The target is a DUF1569 domain-containing protein from Bacteroidota.

Target sequence: MAAFIEFPGPIVFEKVEQLKEDTPALWGTMTAQHMLEHLLLPLEFSRGLFEVPLVSPIDKVEKIKRIMLLSDAPLKRDFPAPFLSPGLQPLKFGSLNESKLALFTEIETFLSFWKENPSSIFTHPIFGPLNEKEWYVFHSKHFTHHLSQFGLV

Starting binder sequence: QASLVEAIFFVLSDFLSVDEIEEMIDNGSETIEVQREGVLRSSPGDDRREFEREYRRLYREFQKTKGPERFRALLKLLLLILEFRRRIRRRRRR

Predicted starting complex, target first:
């Protein structure tokens, strides 16, 4: 298993640009465009655009963060999306290229936010309160997971 | 829109197995009443009445659903609690 890609390093941009509308997922039911739009939501709440609830048990959240996020373990892929959702979310953009532009714009907005507000803390629903370094680790793992889902890393 | 609950649900599906979802439902059902009590204690009259009405409605939904729908119902309760905690914080900051 390879190391996680650098977020938001050049590999993220190169691999997203390689994506085609018909690039198949190696697992799950997402299309290429659904996957890009799925990555947008955590970029938004990791800069405080809105709050999300903590779902993990309060007395276990620090252990969960240490074991799942701050370790070398990759994110799990053995849980099929259809069980958790009856279908894919409606697409927000009219084309894959519009979604690529939206994703790149959101990454830049995330970077700009943290440059101006480096002491911020925002809640991840599973991992609890995360600081800047921990959010970068999260996005590194999350982008690696979904790019590998589409055979790009 | 109802899309926030679904969007959070999709994000959680990246990380959680079926068994972990069930554990979170069980933990939520054990702790949600304590969280409700905290909101009620700190909420003034109109907010308190609104919260009680909405909490009761959503809690009935949670009681009668299973599996993924039960988890969606839990998320709705947690988002309601989060909204009223925001109102409490805003009042304290003036």
């Amino acid at each position: 298993m390879a190391a996680f890609i650098e977020f938001p390093g050049p590999i993220v941009f190169e691999k997203v640009e390689q994506l085609k509308e018909d690039t198949p997922a190696l697992w799950g039911t997402m299309t290429a465009q659904h996957m890009l739009e799925h990555l947008l939501l955590p970029l938004e709440f990791s800069r405080g655009l809105f709050e999300v609830p903590l779902v993990s048990p309060i007395d276990k959240v620090e252990k969960i963060k240490r074991i799942m996020l701050l370790s070398d373990a990759p994110l799990k892929r053995d849980f099929p999306a259809p069980f958790l959702s009856p279908g894919l979310q409606p697409l927000k953009f009219g084309s894959l290229n519009e979604s690529k532009l939206a994703l790149f714009t959101e990454i830049e907005t995330f970077l700009s936010f943290w440059k101006e507000n480096p002491s911020s803390i925002f809640t991840h629903p599973i991992f609890g309160p995360l600081n800047e370094k921990e959010w970068y680790v999260f996005h590194s793992k999350h982008f690696t997971h979904h790019l590998s889902q589409f055979g790009l890393v | 829109q109802a899309s926030l609950v679904e969007a959070i649900f999709f994000v959680l599906s990246d990380f959680l197995s079926v068994d972990e979802i069930e554990e979170m439902i069980d933990n939520g059902s054990e702790t949600i009443e304590v969280q409700r009590e905290g909101v009620l204690r700190s909420s003034p009259g109109d907010d308190r009445r609104e919260f009680e009405r909405e909490y009761r409605r959503l809690y009935r939904e949670f009681q009668k659903t299973k599996g993924p729908e039960r988890f969606r119902a839990l998320l709705k309760l947690l988002l309601l609690i989060l909204e009223f905690r925001r109102r409490i914080r805003r009042r304290r900051r003036r």

All structures and effects here are computed, and none has been confirmed by experiment.

## Mutant 1

Binder Glu23 forms a salt bridge with target Lys60, and binder Pro68 rests on target Phe83. Does Glu23→Trp + Pro68→Ile raise, lower or preserve predicted binding?

It preserves it, so the starting design remains the running best. Trp23 lies against target Pro57, Lys60 and Ile64, while Ile68 keeps the Phe83 contact. The added nonpolar surface may simply offset the lost charge pair.

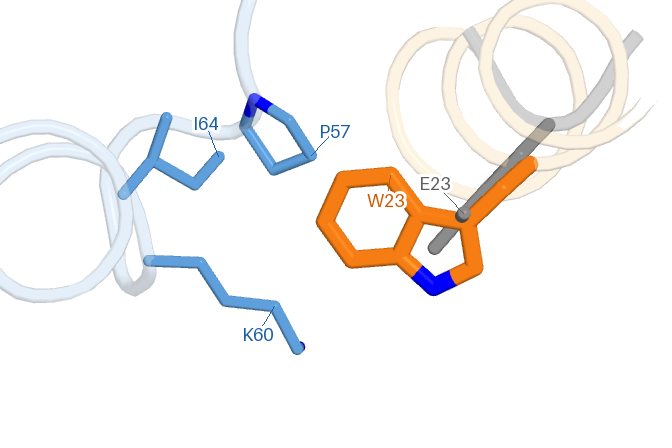
Glu23→Trp beside target Pro57, Lys60 and Ile64, with the old side chain gray, the new one orange and target residues blue. Here and below, any dashes link polar atoms that lie close in one sampled model; the description keeps to bonds found in a majority of the models.

## Mutant 2

In the binder's first helix, Val11 touches target Pro42 and Ser13 touches target Leu84. Should Val11→Leu + Ser13→Gln be considered a gain-of-binding mutant?

No, predicted binding is about the same, and neither mutation is kept. Leu11 adds target His38 and Phe45, and Gln13 stays on Leu84. Binder Ile21 loses Leu84, however, so gains and losses may cancel.

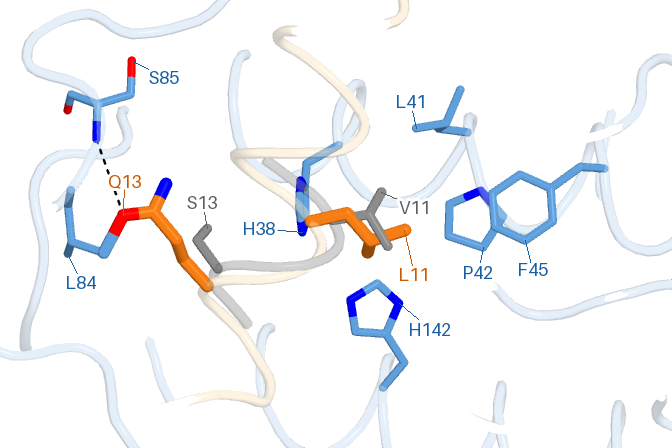
Val11→Leu + Ser13→Gln near target His38, Pro42, Phe45 and Leu84.

## Mutant 3

Binder Ala7 meets target Leu41, and binder Leu82, in the fourth helix, covers target Glu51, Val52 and Pro53. What is the predicted effect of Ala7→Ser + Leu82→Met on binding?

Negative. Both residues keep their partners, and Ser7 even adds a hydrogen bond to target Gln89, so the contacts do not explain the decline.

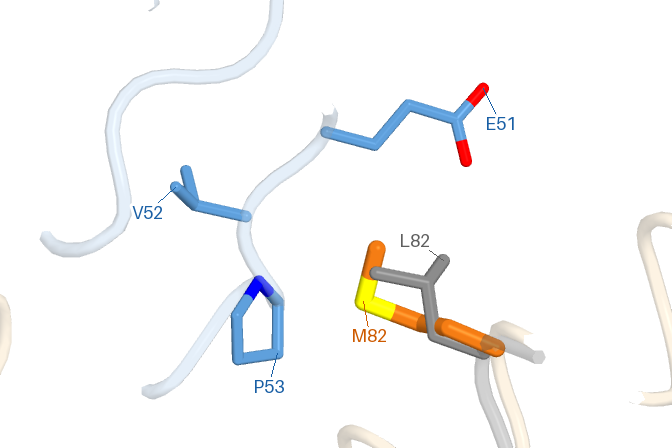
Leu82→Met beside target Glu51, Val52 and Pro53.

## Mutant 4

Binder Phe15 nestles among target Leu75, Ile126, Phe127 and Phe138. Binder Met24 touches target Val55 and Ser56, and binder Leu82 covers target residues 51–53. Would Phe15→Leu + Met24→Lys + Leu82→His hurt the binder's grip?

Yes, binding is predicted to weaken sharply, and the binder cannot be placed reliably. Shrinking the aromatic residue while making two hydrophobic positions polar probably undermines several patches at once.

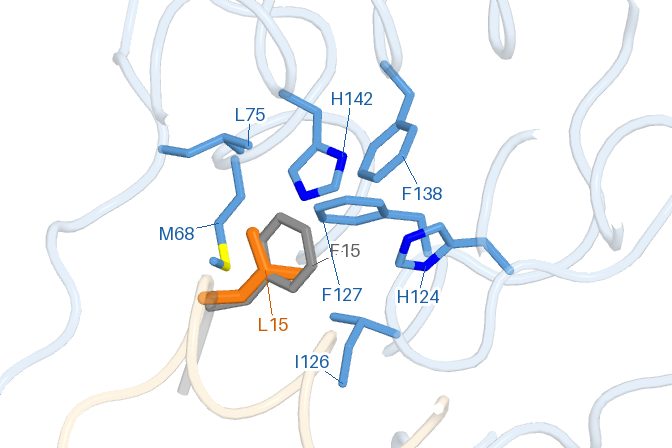
Phe15→Leu among target Leu75, Ile126, Phe127 and Phe138.

## Mutant 5

Binder Glu6 grazes target Gln89, and binder Phe71 leans on target Val55. Is predicted binding enhanced by Glu6→Arg + Phe71→Ser?

No, it is greatly diminished, with no dependable binding arrangement. The charge reversal could be responsible, as could the loss of a large ring that may support the binder's own fold.

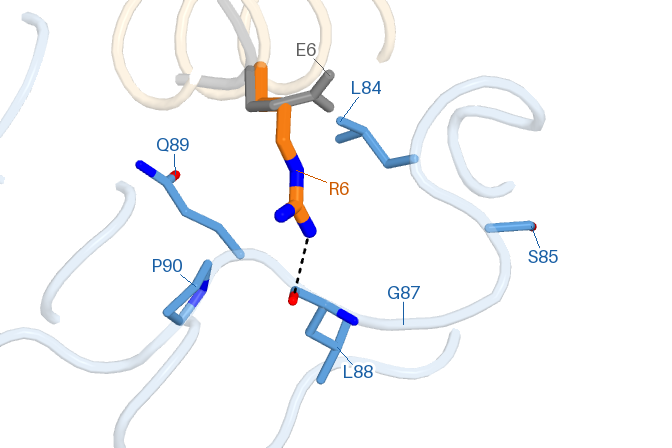
Glu6→Arg near target Gly87, Gln89 and Pro90.

## Mutant 6

Binder Glu6 and Leu75 only brush target Gln89 and Val55, respectively. Does Glu6→Met + Leu75→Ile improve or worsen predicted binding?

It worsens it greatly. Neither new residue holds a steady target contact, and binder Glu23 and Asn27 lose target Lys60 and Pro57. Isoleucine, branched near the backbone, may disturb how the binder's helices fit together.

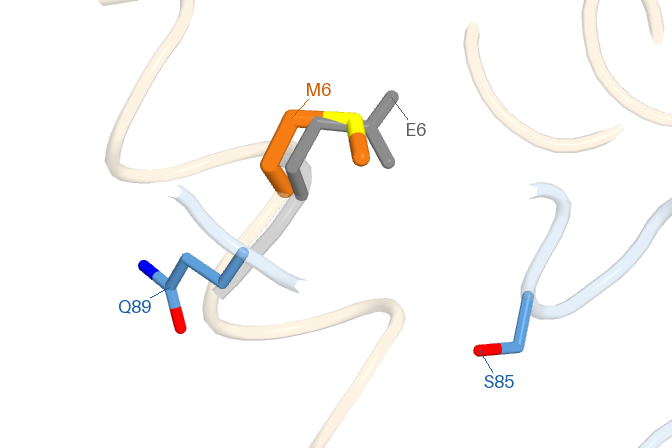
Glu6→Met near target Ser85 and Gln89.

## Mutant 7

Binder Asp14 hydrogen-bonds to target His38, His142 and His146, while binder Leu82 lies over target residues 51–53. Does Asp14→Gln + Leu82→Met raise, lower or preserve predicted binding?

It lowers it steeply, leaving the binder's position uncertain. Leu82→Met kept its contacts in mutant 3, so suspicion falls on Gln14. A longer, neutral amide probably cannot replace a compact carboxylate among three histidines.

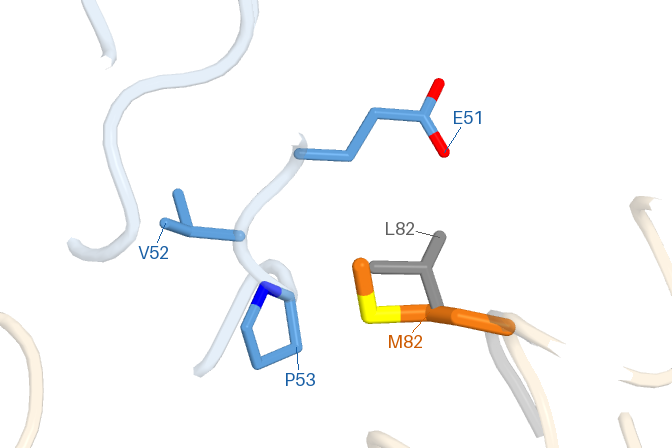
Leu82→Met superimposed on the running best, beside target Glu51, Val52 and Pro53.

## Mutant 8

In the first helix, binder Ile8 touches target Val52, and binder Phe10 rests against target His38 and Gln89. Should Ile8→Leu + Phe10→Gln be considered a gain-of-binding mutant?

Yes, it gains predicted binding and becomes the running best. Leu8 reaches target Leu41 as well as Val52, and Gln10 hydrogen-bonds to the backbone of target Gly87. Leucine may fit the hydrophobic patch better, and an amide may suit the polar loop edge, but their shares cannot be separated.

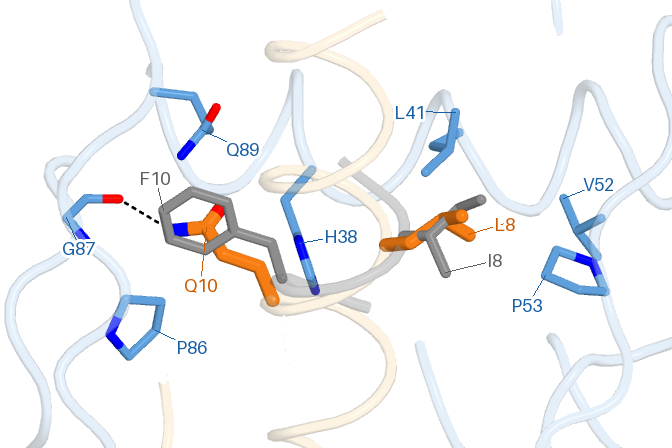
Ile8→Leu + Phe10→Gln near target His38, Leu41, Val52, Gly87 and Gln89.

## Mutant 9

Binder Leu4 contacts target Phe50, and binder Val11 now touches target His38 and Pro42. What is the predicted effect of Leu4→Glu + Val11→Ile on binding?

Strongly negative, with no reliable placement of the binder. A charge beside an aromatic patch is a plausible cause, though isoleucine may also fit poorly.

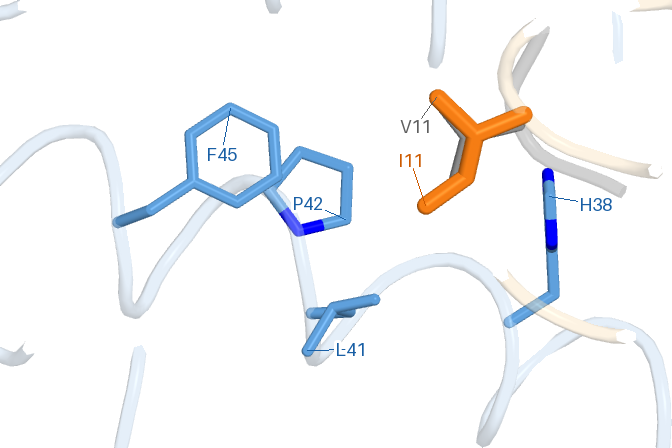
Val11→Ile near target His38, Leu41, Pro42 and Phe45.

## Mutant 10

Binder Leu12 lies on target Pro125 and Ile126, binder Asp14 bonds to the three target histidines, and binder Asn27 touches target Pro57. Would Leu12→Trp + Asp14→His + Asn27→Ile hurt the grip?

Yes, predicted binding falls far, and no convincing complex emerges. As in mutant 7, the carboxylate is gone, and the bulky tryptophan may add crowding.

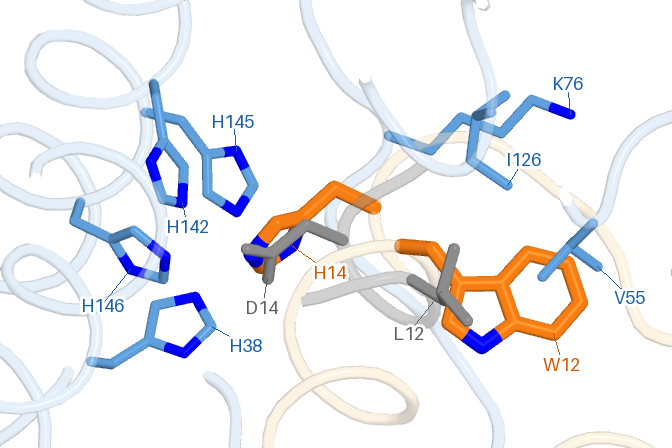
Leu12→Trp + Asp14→His near target His38, Ile126, His142 and His146.

## Mutant 11

Binder Gln10 bonds to target Gly87, binder Val11 touches target His38 and Pro42, and binder Phe15 fills its hydrophobic pocket. Is predicted binding enhanced by Gln10→Leu + Val11→Leu + Phe15→Asn?

No, it is much diminished, and the binder docks differently. Leu10 skims target Lys76, Leu11 meets target Met68, and Asn15 meets target Ile67. Val11→Leu was tolerated in mutant 2, so losing the ring or the hydrogen bond is the likelier cause.

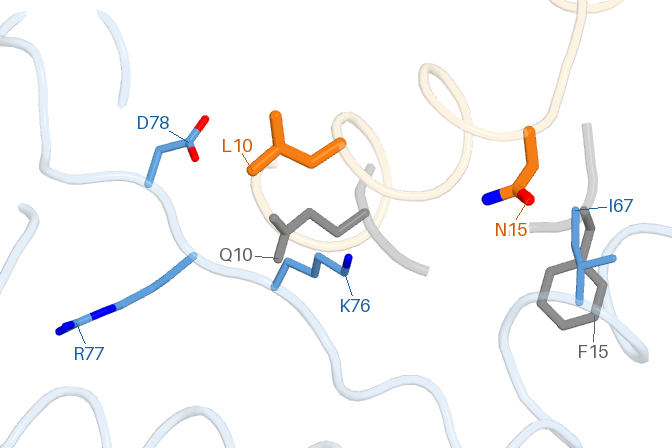
Phe15→Asn + Gln10→Leu near target Ile67, Lys76, Arg77 and Asp78, with the running best superimposed on the mutant.

## Mutant 12

Binder Glu22, in the second helix, has no steady target partner, and binder Leu75 just reaches target Val55. Does Glu22→Pro + Leu75→Met improve or worsen predicted binding?

It worsens it severely, and the docking becomes uncertain. Proline lacks the backbone hydrogen that a helix needs, so the damage may lie in the binder's fold. Met75 could also contribute.

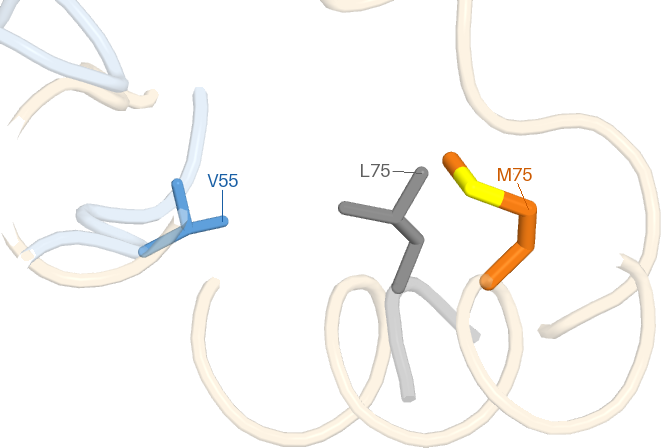
Leu75→Met superimposed on the running best, beside target Val55.

## Mutant 13

Binder Glu22 lacks a steady target contact, binder Leu75 grazes target Val55, and binder Arg86 lies against target Glu51. Does Glu22→Lys + Leu75→Tyr + Arg86→Leu raise, lower or preserve predicted binding?

It lowers it greatly. Lys22 finds no partner, Tyr75 touches target Pro53 and Val55, and Leu86 still meets Glu51, but without a complementary charge. Binder Gln10 loses its hydrogen bond. All three replacements of binder Leu75 accompany large losses, suggesting that its shape matters, though none is tested alone.

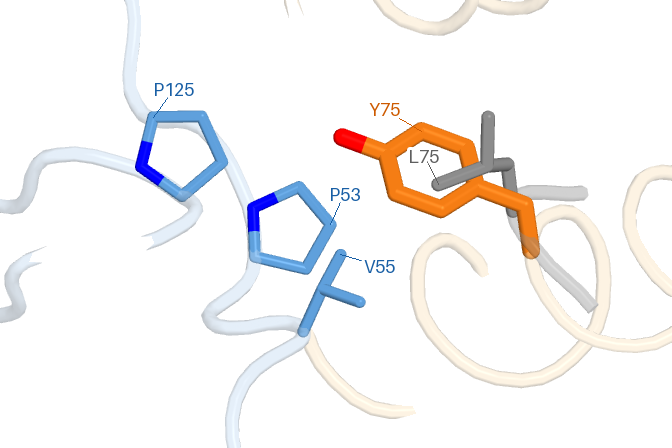
Leu75→Tyr near target Pro53, Val55 and Pro125.

## Mutant 14

Binder Ala7 lightly touches target Leu41 and Gln89, and binder Phe15 sits among target Leu75, Ile126, Phe127 and Phe138. Should Ala7→Tyr + Phe15→Trp be considered a gain-of-binding mutant?

No, it loses much of its predicted binding. Tyr7 presses on Leu41 and Gln89, and Trp15 adds target Met68, Leu69 and Lys141, while binder Gln10 loses its hydrogen bond. Despite the extra contacts, the larger rings may keep the helix from seating well.

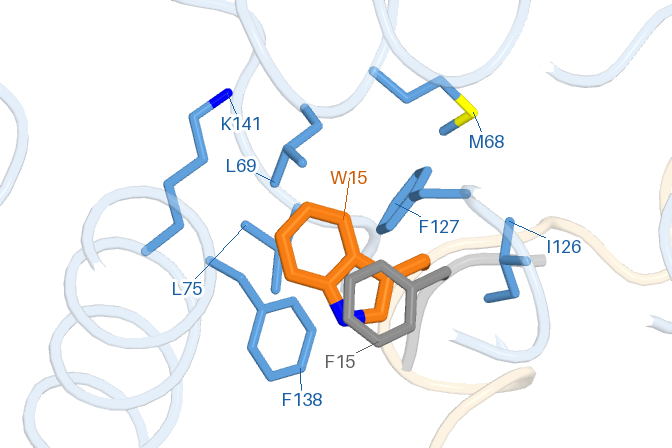
Phe15→Trp among target Met68, Leu75, Ile126, Phe127, Phe138 and Lys141.

## Mutant 15

Binder Ser3 brushes target Gln89, binder Val11 touches target His38 and Pro42, and binder Met24 meets target Val55 and Ser56. What is the predicted effect of Ser3→Ala + Val11→Leu + Met24→Phe on binding?

Positive, making this the running best. Ala3 still brushes Gln89, Leu11 contacts target His38 and Phe45, and Phe24 extends to target Pro57 and Ile64. Binder Phe71, Leu75 and Leu78 close onto target Val55. Fuller hydrophobic packing seems to outweigh the loss of binder Gln10's hydrogen bond, though no single mutation can be credited.

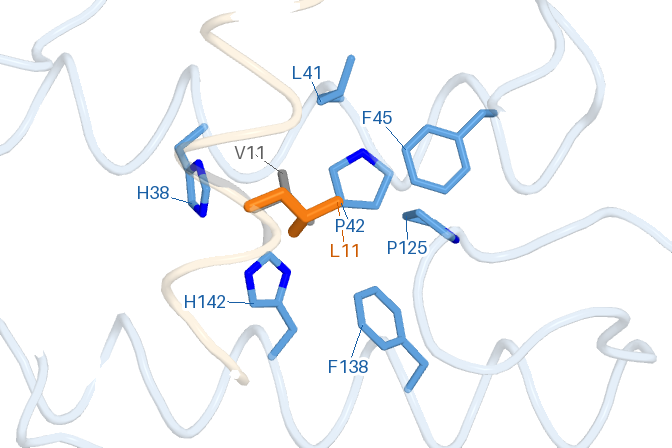
Val11→Leu near target His38, Pro42, Phe45 and His142.

## Mutant 16

Binder Ser13 now touches target Phe79 and Leu84, and binder Asn27 rests on target Pro57. Would Ser13→Gln + Asn27→Leu hurt the grip?

Yes, it is predicted to weaken it. Gln13 keeps Leu84 but loses Phe79, and Leu27 adds target Lys60. Ser13→Gln was part of a neutral pair in mutant 2, so the cost may come from Leu27 or from glutamine's changed surroundings.

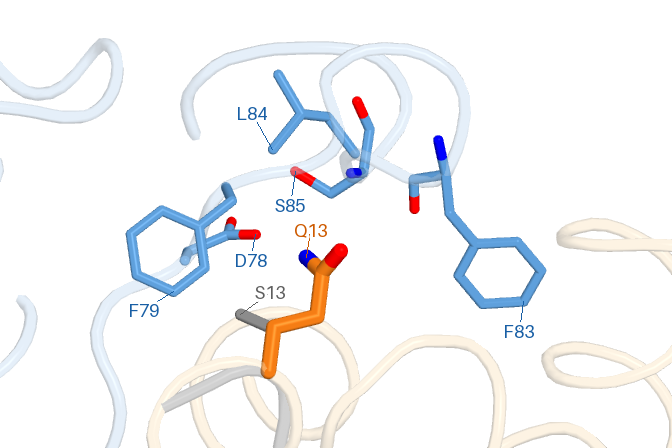
Ser13→Gln near target Phe79, Phe83 and Leu84.

## Mutant 17

Binder Glu6 lies against target Gln89, binder Ala7 skims target Leu41 and Gln89, and binder Leu82 covers target residues 51–53. Is predicted binding enhanced by Glu6→Asp + Ala7→Gly + Leu82→Val?

No, it is essentially unaltered, and the running best stands. Asp6 grazes target Pro86, Gln89 and Pro90, Gly7 also skims target His38, and Val82 loses target Val52. Keeping one position acidic, one small and one hydrophobic may explain the tolerance.

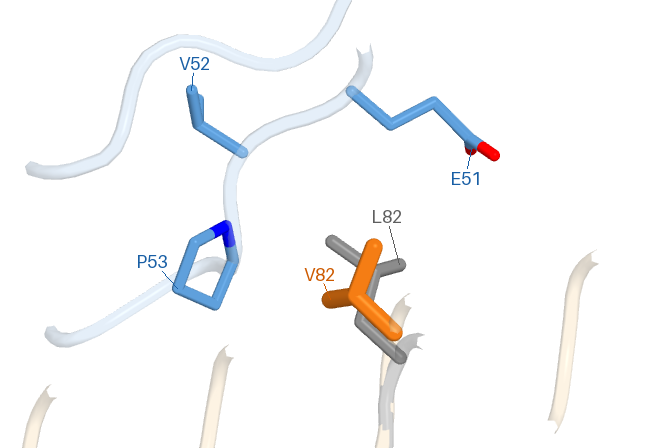
Leu82→Val beside target Glu51, Val52 and Pro53.

## Mutant 18

Binder Ala7 sits lightly against target Leu41 and Gln89, and binder Pro68 rests on target Phe83. Does Ala7→Gly + Pro68→Ala improve or worsen predicted binding?

It improves it, and both mutations are kept. Gly7 makes only light contacts, while Ala68 touches target Leu84 and forms a backbone hydrogen bond with Phe83. Unlike proline, alanine has a backbone hydrogen to donate, although Ile68 in mutant 1 made no such bond. Binder Ala3, Leu4 and Glu6 gain target Pro90, Leu41 and Gly87, respectively, perhaps because glycine lets the helix settle closer.

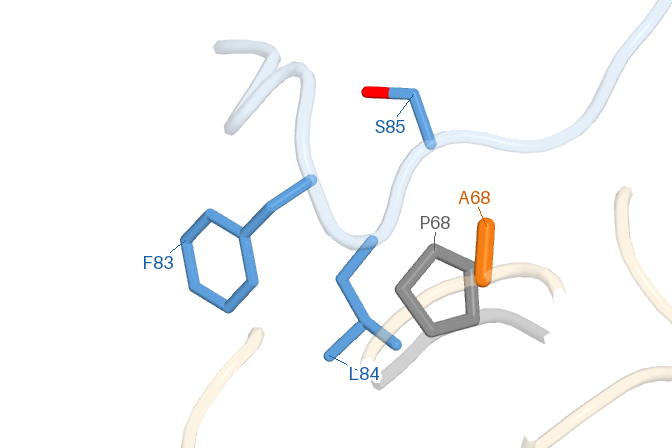
Pro68→Ala beside target Phe83, Leu84 and Ser85.

## What the predictions favor

Mutant 18 is the best design overall, with a confidently modelled interface and far better predicted binding than the start. It carries Ser3→Ala + Ala7→Gly + Ile8→Leu + Phe10→Gln + Val11→Leu + Met24→Phe + Pro68→Ala.

Final sequence: QAALVEGLFQLLSDFLSVDEIEEFIDNGSETIEVQREGVLRSSPGDDRREFEREYRRLYREFQKTKGAERFRALLKLLLLILEFRRRIRRRRRR

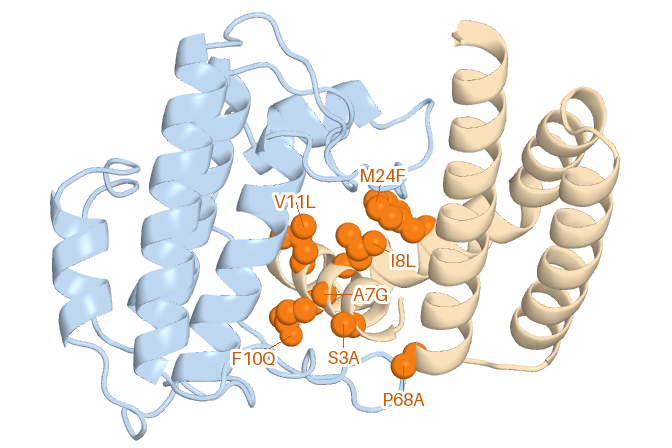
The final complex, with the target pale blue, the binder pale orange and the changed side chains as orange spheres.

Since mutations always come in groups, the lessons for single positions are inferences. The predictions favor a first helix anchored by Asp14, bonded to target His38, His142 and His146, and by Phe15, enclosed by target Leu75, Ile126, Phe127 and Phe138. Leucines at binder positions 4, 8, 11 and 12 cover the neighboring hydrophobic surface, with a tiny residue at 7 and glutamine at 10.

Along target residues 51–57, they favor nonpolar side chains from the binder: Phe24, Phe71, Leu75, Leu78, Leu79 and Leu82. Binder Ala68 meets the target's Phe83 loop, and binder Glu20, Glu23 and Arg89 form salt bridges with target Lys76, Lys60 and Glu51, respectively.

The predictions disfavor replacing binder Asp14, Phe15 or Leu75, enlarging position 7, giving up the acid at 6, putting polar residues on the hydrophobic patches, and placing proline within the second helix.